Scientist: What is the target?

Colleague: An AraC family transcriptional regulator from an unclassified Chryseobacterium, possibly just one domain of it.

Scientist: And the site?

Colleague: A mostly helical surface. Nothing here has been made or tested; all structures and binding effects are predictions.

Scientist: The target reads: MKNKEQLSRNEEITQKFLLLVDRYIADLLEKKIEKQLSTSDFANSLHLAPRHLSNTLKLTLNISPCEVIEKRIIDEVKTLLIQTDSSIADISHQFAYRDTTNFIKFFKGIVGVTPLQFRKREMNVGNQD

The starting minibinder, which has no reliable docked pose, reads: SAIAAILLAFYRASQRAAKIPRRPDPASYEQYLRIADVYERLEPILREAGGSPVLQRSFRRTLRYIRRRIRKYEQ

Here is the predicted structure of the unmutated complex.
Amino acid sequence: MKNKEQLSRNEEITQKFLLLVDRYIADLLEKKIEKQLSTSDFANSLHLAPRHLSNTLKLTLNISPCEVIEKRIIDEVKTLLIQTDSSIADISHQFAYRDTTNFIKFFKGIVGVTPLQFRKREMNVGNQD
Amino acid sequence: SAIAAILLAFYRASQRAAKIPRRPDPASYEQYLRIADVYERLEPILREAGGSPVLQRSFRRTLRYIRRRIRKYEQ
């Protein structure tokens, strides 16, 4: 039976993945990497098949590796939208989007509004959250 | 390794926070208090372990959101 030891290894894999994602986001923001990495890239770095990584995260976090990466990107984009006056195009390029339109579709697909709408709403005095 | 364990705890707490109903009620208030306690206990550990600026910023943003929810219940 692969009881507590297998669960511990699944948590270790998850911890390593989360650390790699954190470093990837930091590298994007520092322009040390200008290419988008996929779930397969992270799985390869961990010497795992992509399905194995996905199954592991489902057990430990009940989400997919793609969802982890997307959430981290969205969280940082929201921070930049609120705390800076950087253009939408500049923010998209910082996260290695070649086309600002694709970035806008990505953000709107997850958040429900465009980046510009989000920025304006958060800066509006009447926005009560 | 300590940073990695903190990351896992943060992701689990963030998922619990996302599942809290947006309608104010006493059960939701208690859940936010428990999650805030987790984040507040982990913050100094993350700072001492030297977590990346990106991670520390994500942590502060999440904790700020949780505290804002708590304040609405206490008005």

True or false: tyrosine in place of the binder's Leu55, with glutamine in place of Arg57, would boost affinity.

Colleague: False; predicted affinity goes down. Both sit on helix 3, but neither version docks convincingly, so contacts can't explain it.

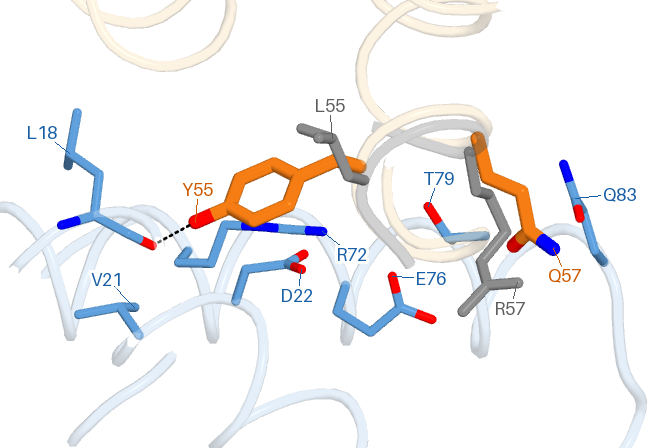
Tyr55 and Gln57 with target Asp22, Arg72 and Glu76; old side chains are gray, new ones orange and target residues blue. These views use one predicted model apiece and draw its polar contacts as dashes; the text follows the consensus of the predictions, so the two can differ.

Scientist: Does glutamine in place of Leu7, on helix 1, hurt or help?

Colleague: It hurts predicted binding. There is still no dependable pose to interpret.

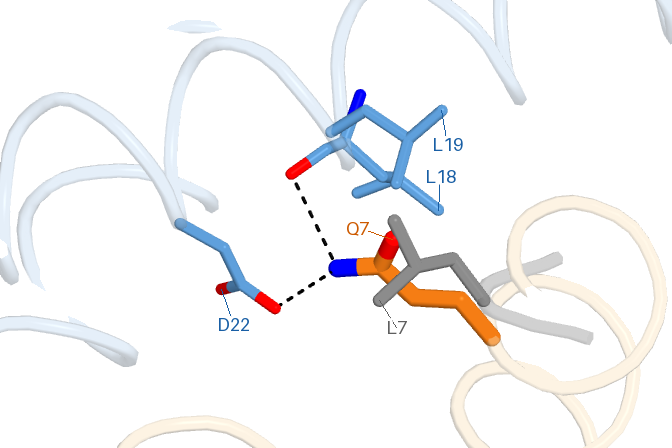
Glutamine replacing Leu7, with target Leu18, Leu19 and Asp22.

Scientist: Does phenylalanine in place of Tyr11 leave affinity intact?

Colleague: Predicted affinity actually increases greatly, and a well-defined pose appears. This helix 1 ring nestles against target Leu18, Leu61, Ile63, Val68, Lys71 and Arg72. Tyrosine's hydroxyl was probably costly to bury in that largely greasy pocket. This becomes the working design.

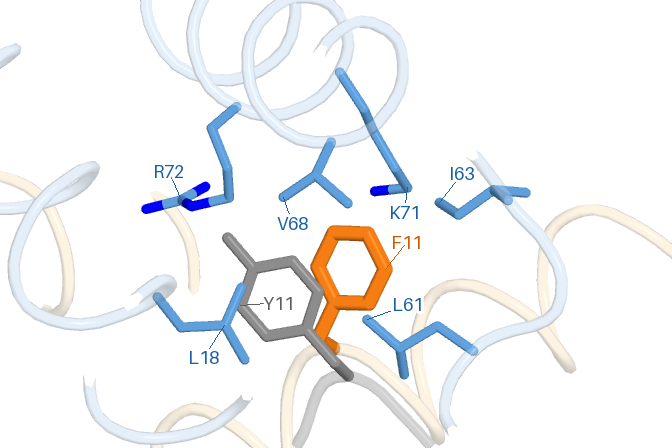
Phenylalanine replacing Tyr11, with target Leu18, Leu61, Ile63 and Val68.

Scientist: With glutamine in place of Leu7 now, does the binder retain less affinity?

Colleague: No, about the same is predicted. Like leucine, glutamine touches target Leu18 and Leu19, and it adds hydrogen bonds to Leu18's backbone and Asp22. Binder Val54 gains contact with Asp22, but Ser52 loses its bond there, perhaps evening things out. Leucine stays.

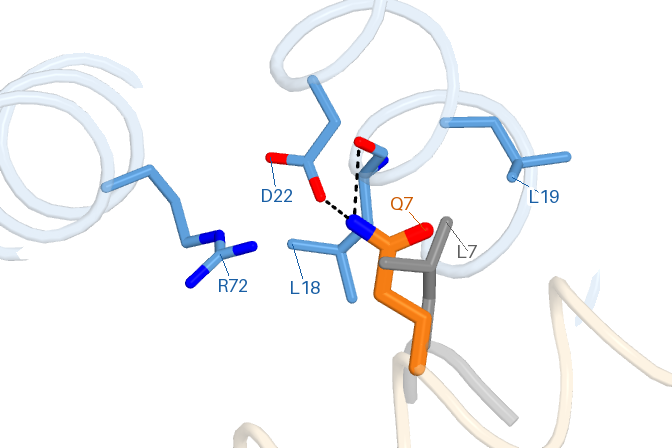
Glutamine replacing Leu7, with target Leu18, Leu19 and Asp22.

Scientist: True or false: aspartate in place of Phe11 would strengthen binding.

Colleague: False; predicted affinity plunges, and the pose becomes uncertain. A short, charged side chain presumably can neither fill the ring's pocket nor tolerate burial.

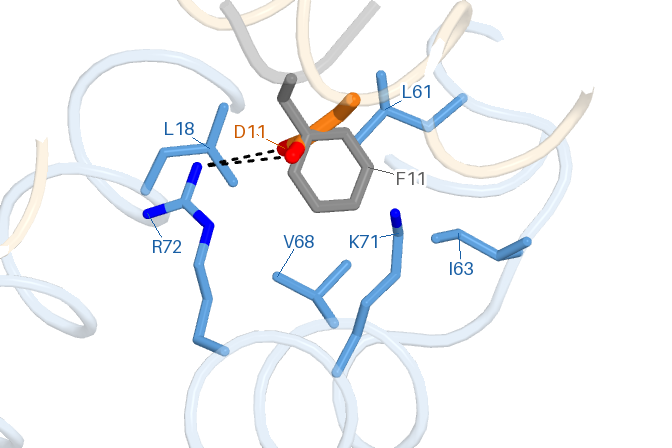
Aspartate replacing Phe11, with target Leu18, Leu61, Ile63 and Val68.

Scientist: Say whether tyrosine in place of Leu55, alone, hurts or helps.

Colleague: Neither, by prediction. A backbone hydrogen bond to target Asp22 gives way to packing against it, and binder Ser52 loses its bond to that aspartate. The change isn't kept.

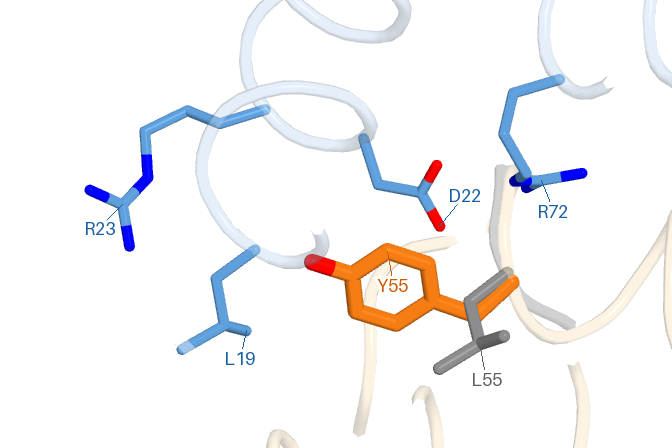
Tyrosine replacing Leu55, with target Asp22 and Arg72.

Scientist: Does affinity survive asparagine in place of Thr62?

Colleague: It is actually predicted to increase. Threonine, on helix 3, made no lasting contact, whereas asparagine hydrogen-bonds to target Asp75, probably because its amide reaches farther. Asn62 joins the working design.

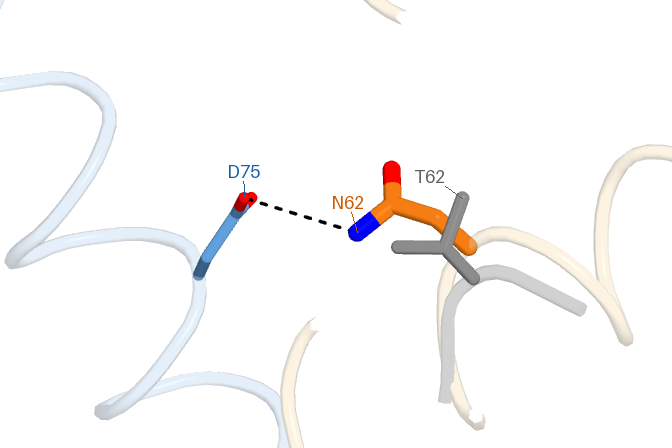
Asparagine replacing Thr62, with target Asp75.

Scientist: Does the design with leucine in place of Arg61 retain less affinity?

Colleague: No, it is expected to hold about the same. Leucine keeps the packing on target Lys78, avoids pairing two positive charges, and touches Asp75. Binder Arg64 and Tyr65 engage target Glu122, but Ser58 loses its bond to target Arg72. Arginine stays.

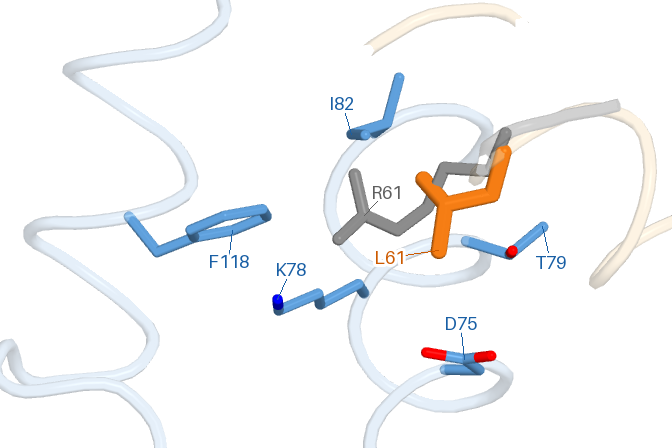
Leucine replacing Arg61, with target Asp75 and Lys78.

Scientist: True or false: phenylalanine in place of Leu7, plus tryptophan in place of Arg12, would boost affinity.

Colleague: False; predicted affinity falls sharply, and no reliable pose remains. Leu7 lay against target Leu18 and Leu19, while Arg12 made a salt bridge with target Glu11 and a hydrogen bond to Thr60's backbone. Crowding or the lost charge could be responsible, but the two changes can't be separated.

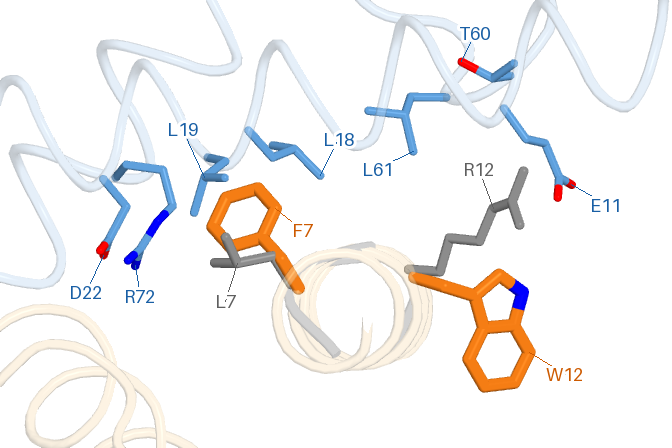
Phe7 and Trp12 laid onto the earlier design's pose, with target Glu11, Leu18, Leu19 and Thr60.

Scientist: Does methionine in place of Leu55 help or hurt?

Colleague: Neither; predicted binding is level. Leucine now only grazes target Asp22 and Arg72. Methionine adds packing and a backbone hydrogen bond at Asp22, but binder Leu8 slips off target Glu11. Leucine stays.

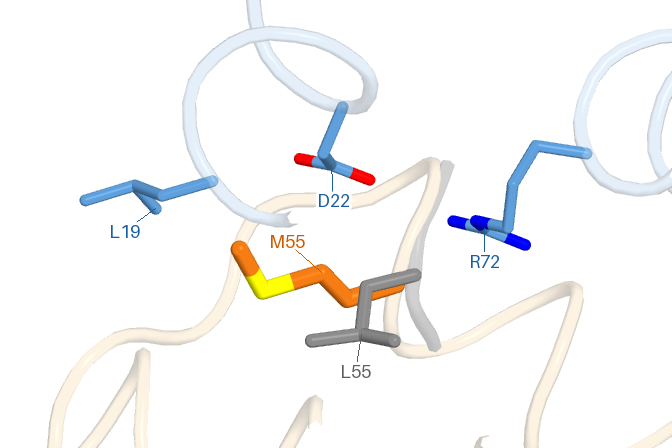
Methionine replacing Leu55, with target Asp22 and Arg72.

Scientist: Does phenylalanine in place of Ala5 leave affinity intact?

Colleague: Yes, predicted affinity is intact. Either side chain merely brushes target Gln15 from helix 1, so the ring seems to have little to grip. Binder Arg61 picks up target Thr79, but the change isn't kept.

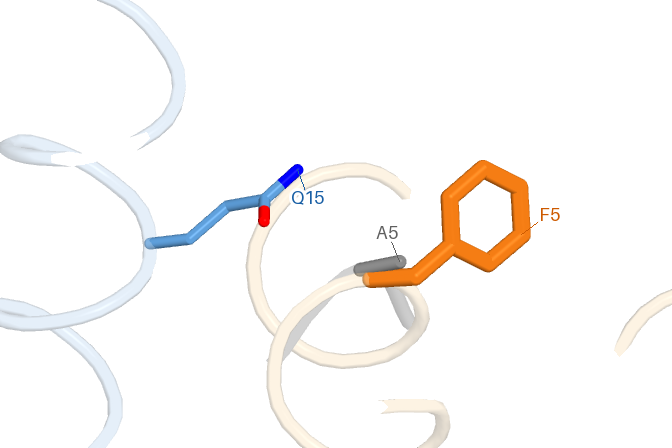
Phenylalanine replacing Ala5, with target Gln15.

Scientist: Is less affinity retained with methionine in place of Phe11 and valine in place of Arg68?

Colleague: No, about the same is predicted. Methionine keeps target Leu18, Leu61 and Val68 but not the rest of the pocket, and valine gives up helix 3's salt bridge to target Glu122. New packing by binder Ala4, Leu8 and Gln15 may compensate. Neither change is kept.

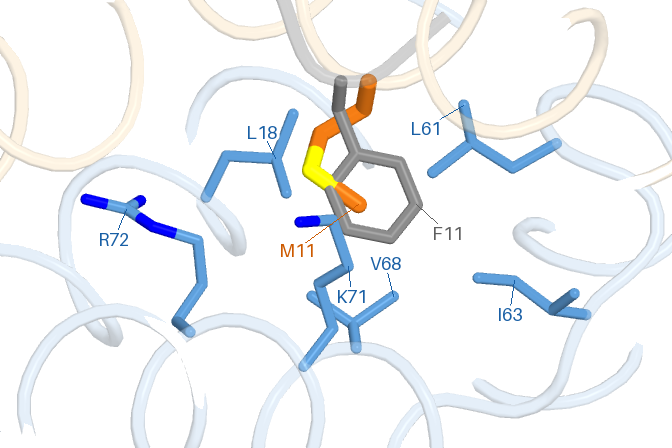
Methionine replacing Phe11, with target Leu18, Leu61 and Val68.

Scientist: True or false: glutamate in place of Ser58 would raise affinity.

Colleague: False; predicted affinity goes down. On helix 3, serine's hydrogen bond to target Arg72 becomes a salt bridge, but the new charge sits beside target Asp75, which likely repels it. Binder Arg68 also loses its bridge to target Glu122.

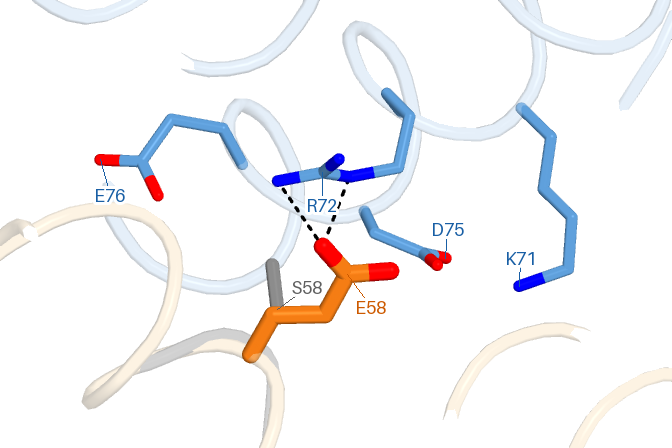
Glutamate replacing Ser58, with target Arg72 and Asp75.

Scientist: Say whether glycine in place of Ala4, with glutamine in place of Leu7, hurts or helps.

Colleague: The pair helps predicted binding and enters the working design. Alanine rested on target Gln15, which glycine only skims. Glutamine again bonds to target Asp22 and Leu18's backbone. Binder Ser52 lets go of Asp22, while Ser58 and Arg61 gain a hydrogen bond and a salt bridge, respectively, to target Asp75. Less bulk may let the helices settle differently, but glycine never appears alone, so the credit belongs to the pair.

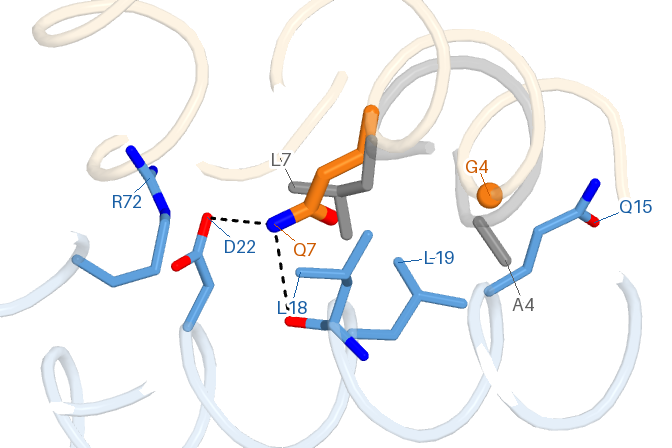
Gly4 and Gln7, with target Gln15, Leu18, Leu19 and Asp22.

Scientist: Does aspartate in place of Ser58 preserve affinity?

Colleague: No, predicted affinity drops steeply. Serine was bonding to both target Arg72 and Asp75. Aspartate bridges to the first but, like glutamate, puts negative charge near the second, the probable problem. Binder Phe11, Arg57 and Arg61 also lose some packing.

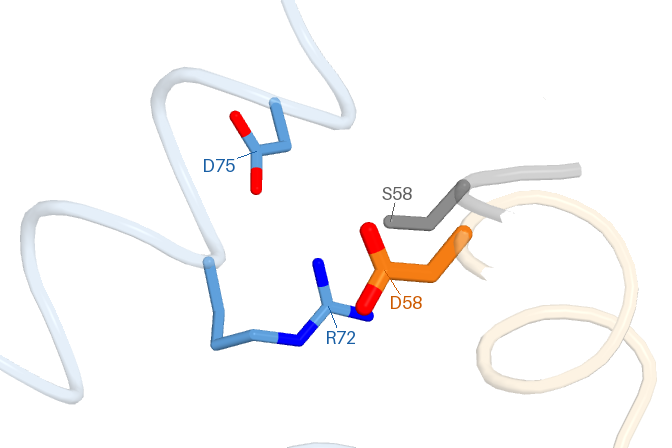
Aspartate replacing Ser58, with target Arg72 and Asp75.

Scientist: Does the binder retain less affinity with asparagine in place of Leu55?

Colleague: Yes, far less is predicted. Both residues hardly reach target Asp22 and Arg72, so direct contacts don't explain it. Farther along, binder Asn62 loses target Asp75, and Arg61 loses Ile82. Since tyrosine and methionine were tolerated, a larger, less polar residue may be needed to steady helix 3.

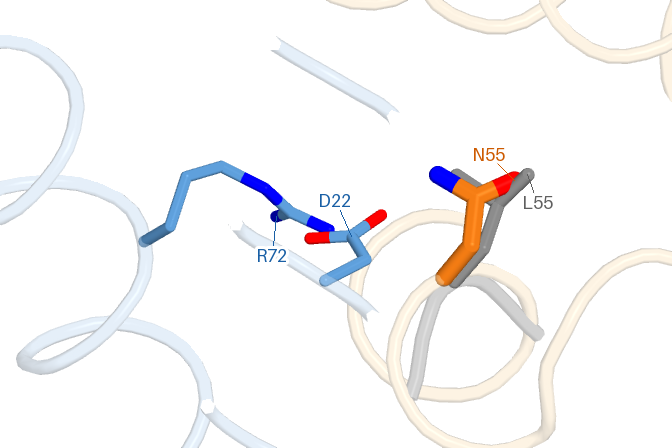
Asparagine replacing Leu55, with target Asp22 and Arg72.

Scientist: True or false: lysine in place of Arg12, with glycine in place of Arg61, would boost affinity.

Colleague: False; predicted affinity goes down. Lysine rests on target Leu61 without arginine's links to Glu11 and Thr60. Glycine forfeits the salt bridge to target Asp75 and packing on Lys78, Thr79 and Ile82. Either loss could matter.

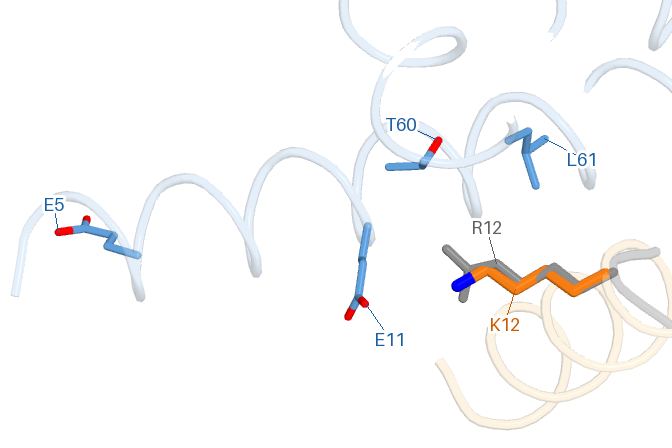
Lysine replacing Arg12, with target Glu11, Thr60 and Leu61.

Scientist: Which design is best overall?

Colleague: The one carrying Gly4, Gln7, Phe11 and Asn62, with a confidently modelled interface and far better predicted binding than the start: SAIGAIQLAFFRASQRAAKIPRRPDPASYEQYLRIADVYERLEPILREAGGSPVLQRSFRRNLRYIRRRIRKYEQ

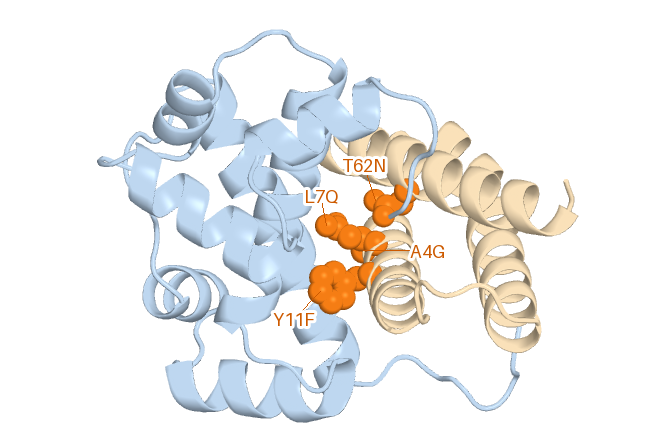
The final complex, with the target pale blue, the binder pale orange and side chains differing from the start as orange spheres.

Scientist: So what does this target want?

Colleague: The predictions favor a hydrophobic anchor at binder position 11, in the pocket around target Leu18, Leu61, Ile63 and Val68. Phenylalanine suits it, and methionine passed alongside another change. They also favor neutral hydrogen-bond donors facing target Asp75, namely Ser58 and Asn62, and Gln7 paired with Gly4 near target Leu18 and Asp22.

Around these, binder Val54 packs on target Ile25 and Ala26, while Arg12, Arg57, Arg61 and Arg68 pair with target Glu11, Glu76, Asp75 and Glu122, respectively, though not every bridge looks essential. The predictions argue against tyrosine or aspartate at binder position 11, acids at 58, asparagine at 55, and the paired changes that remove Arg12.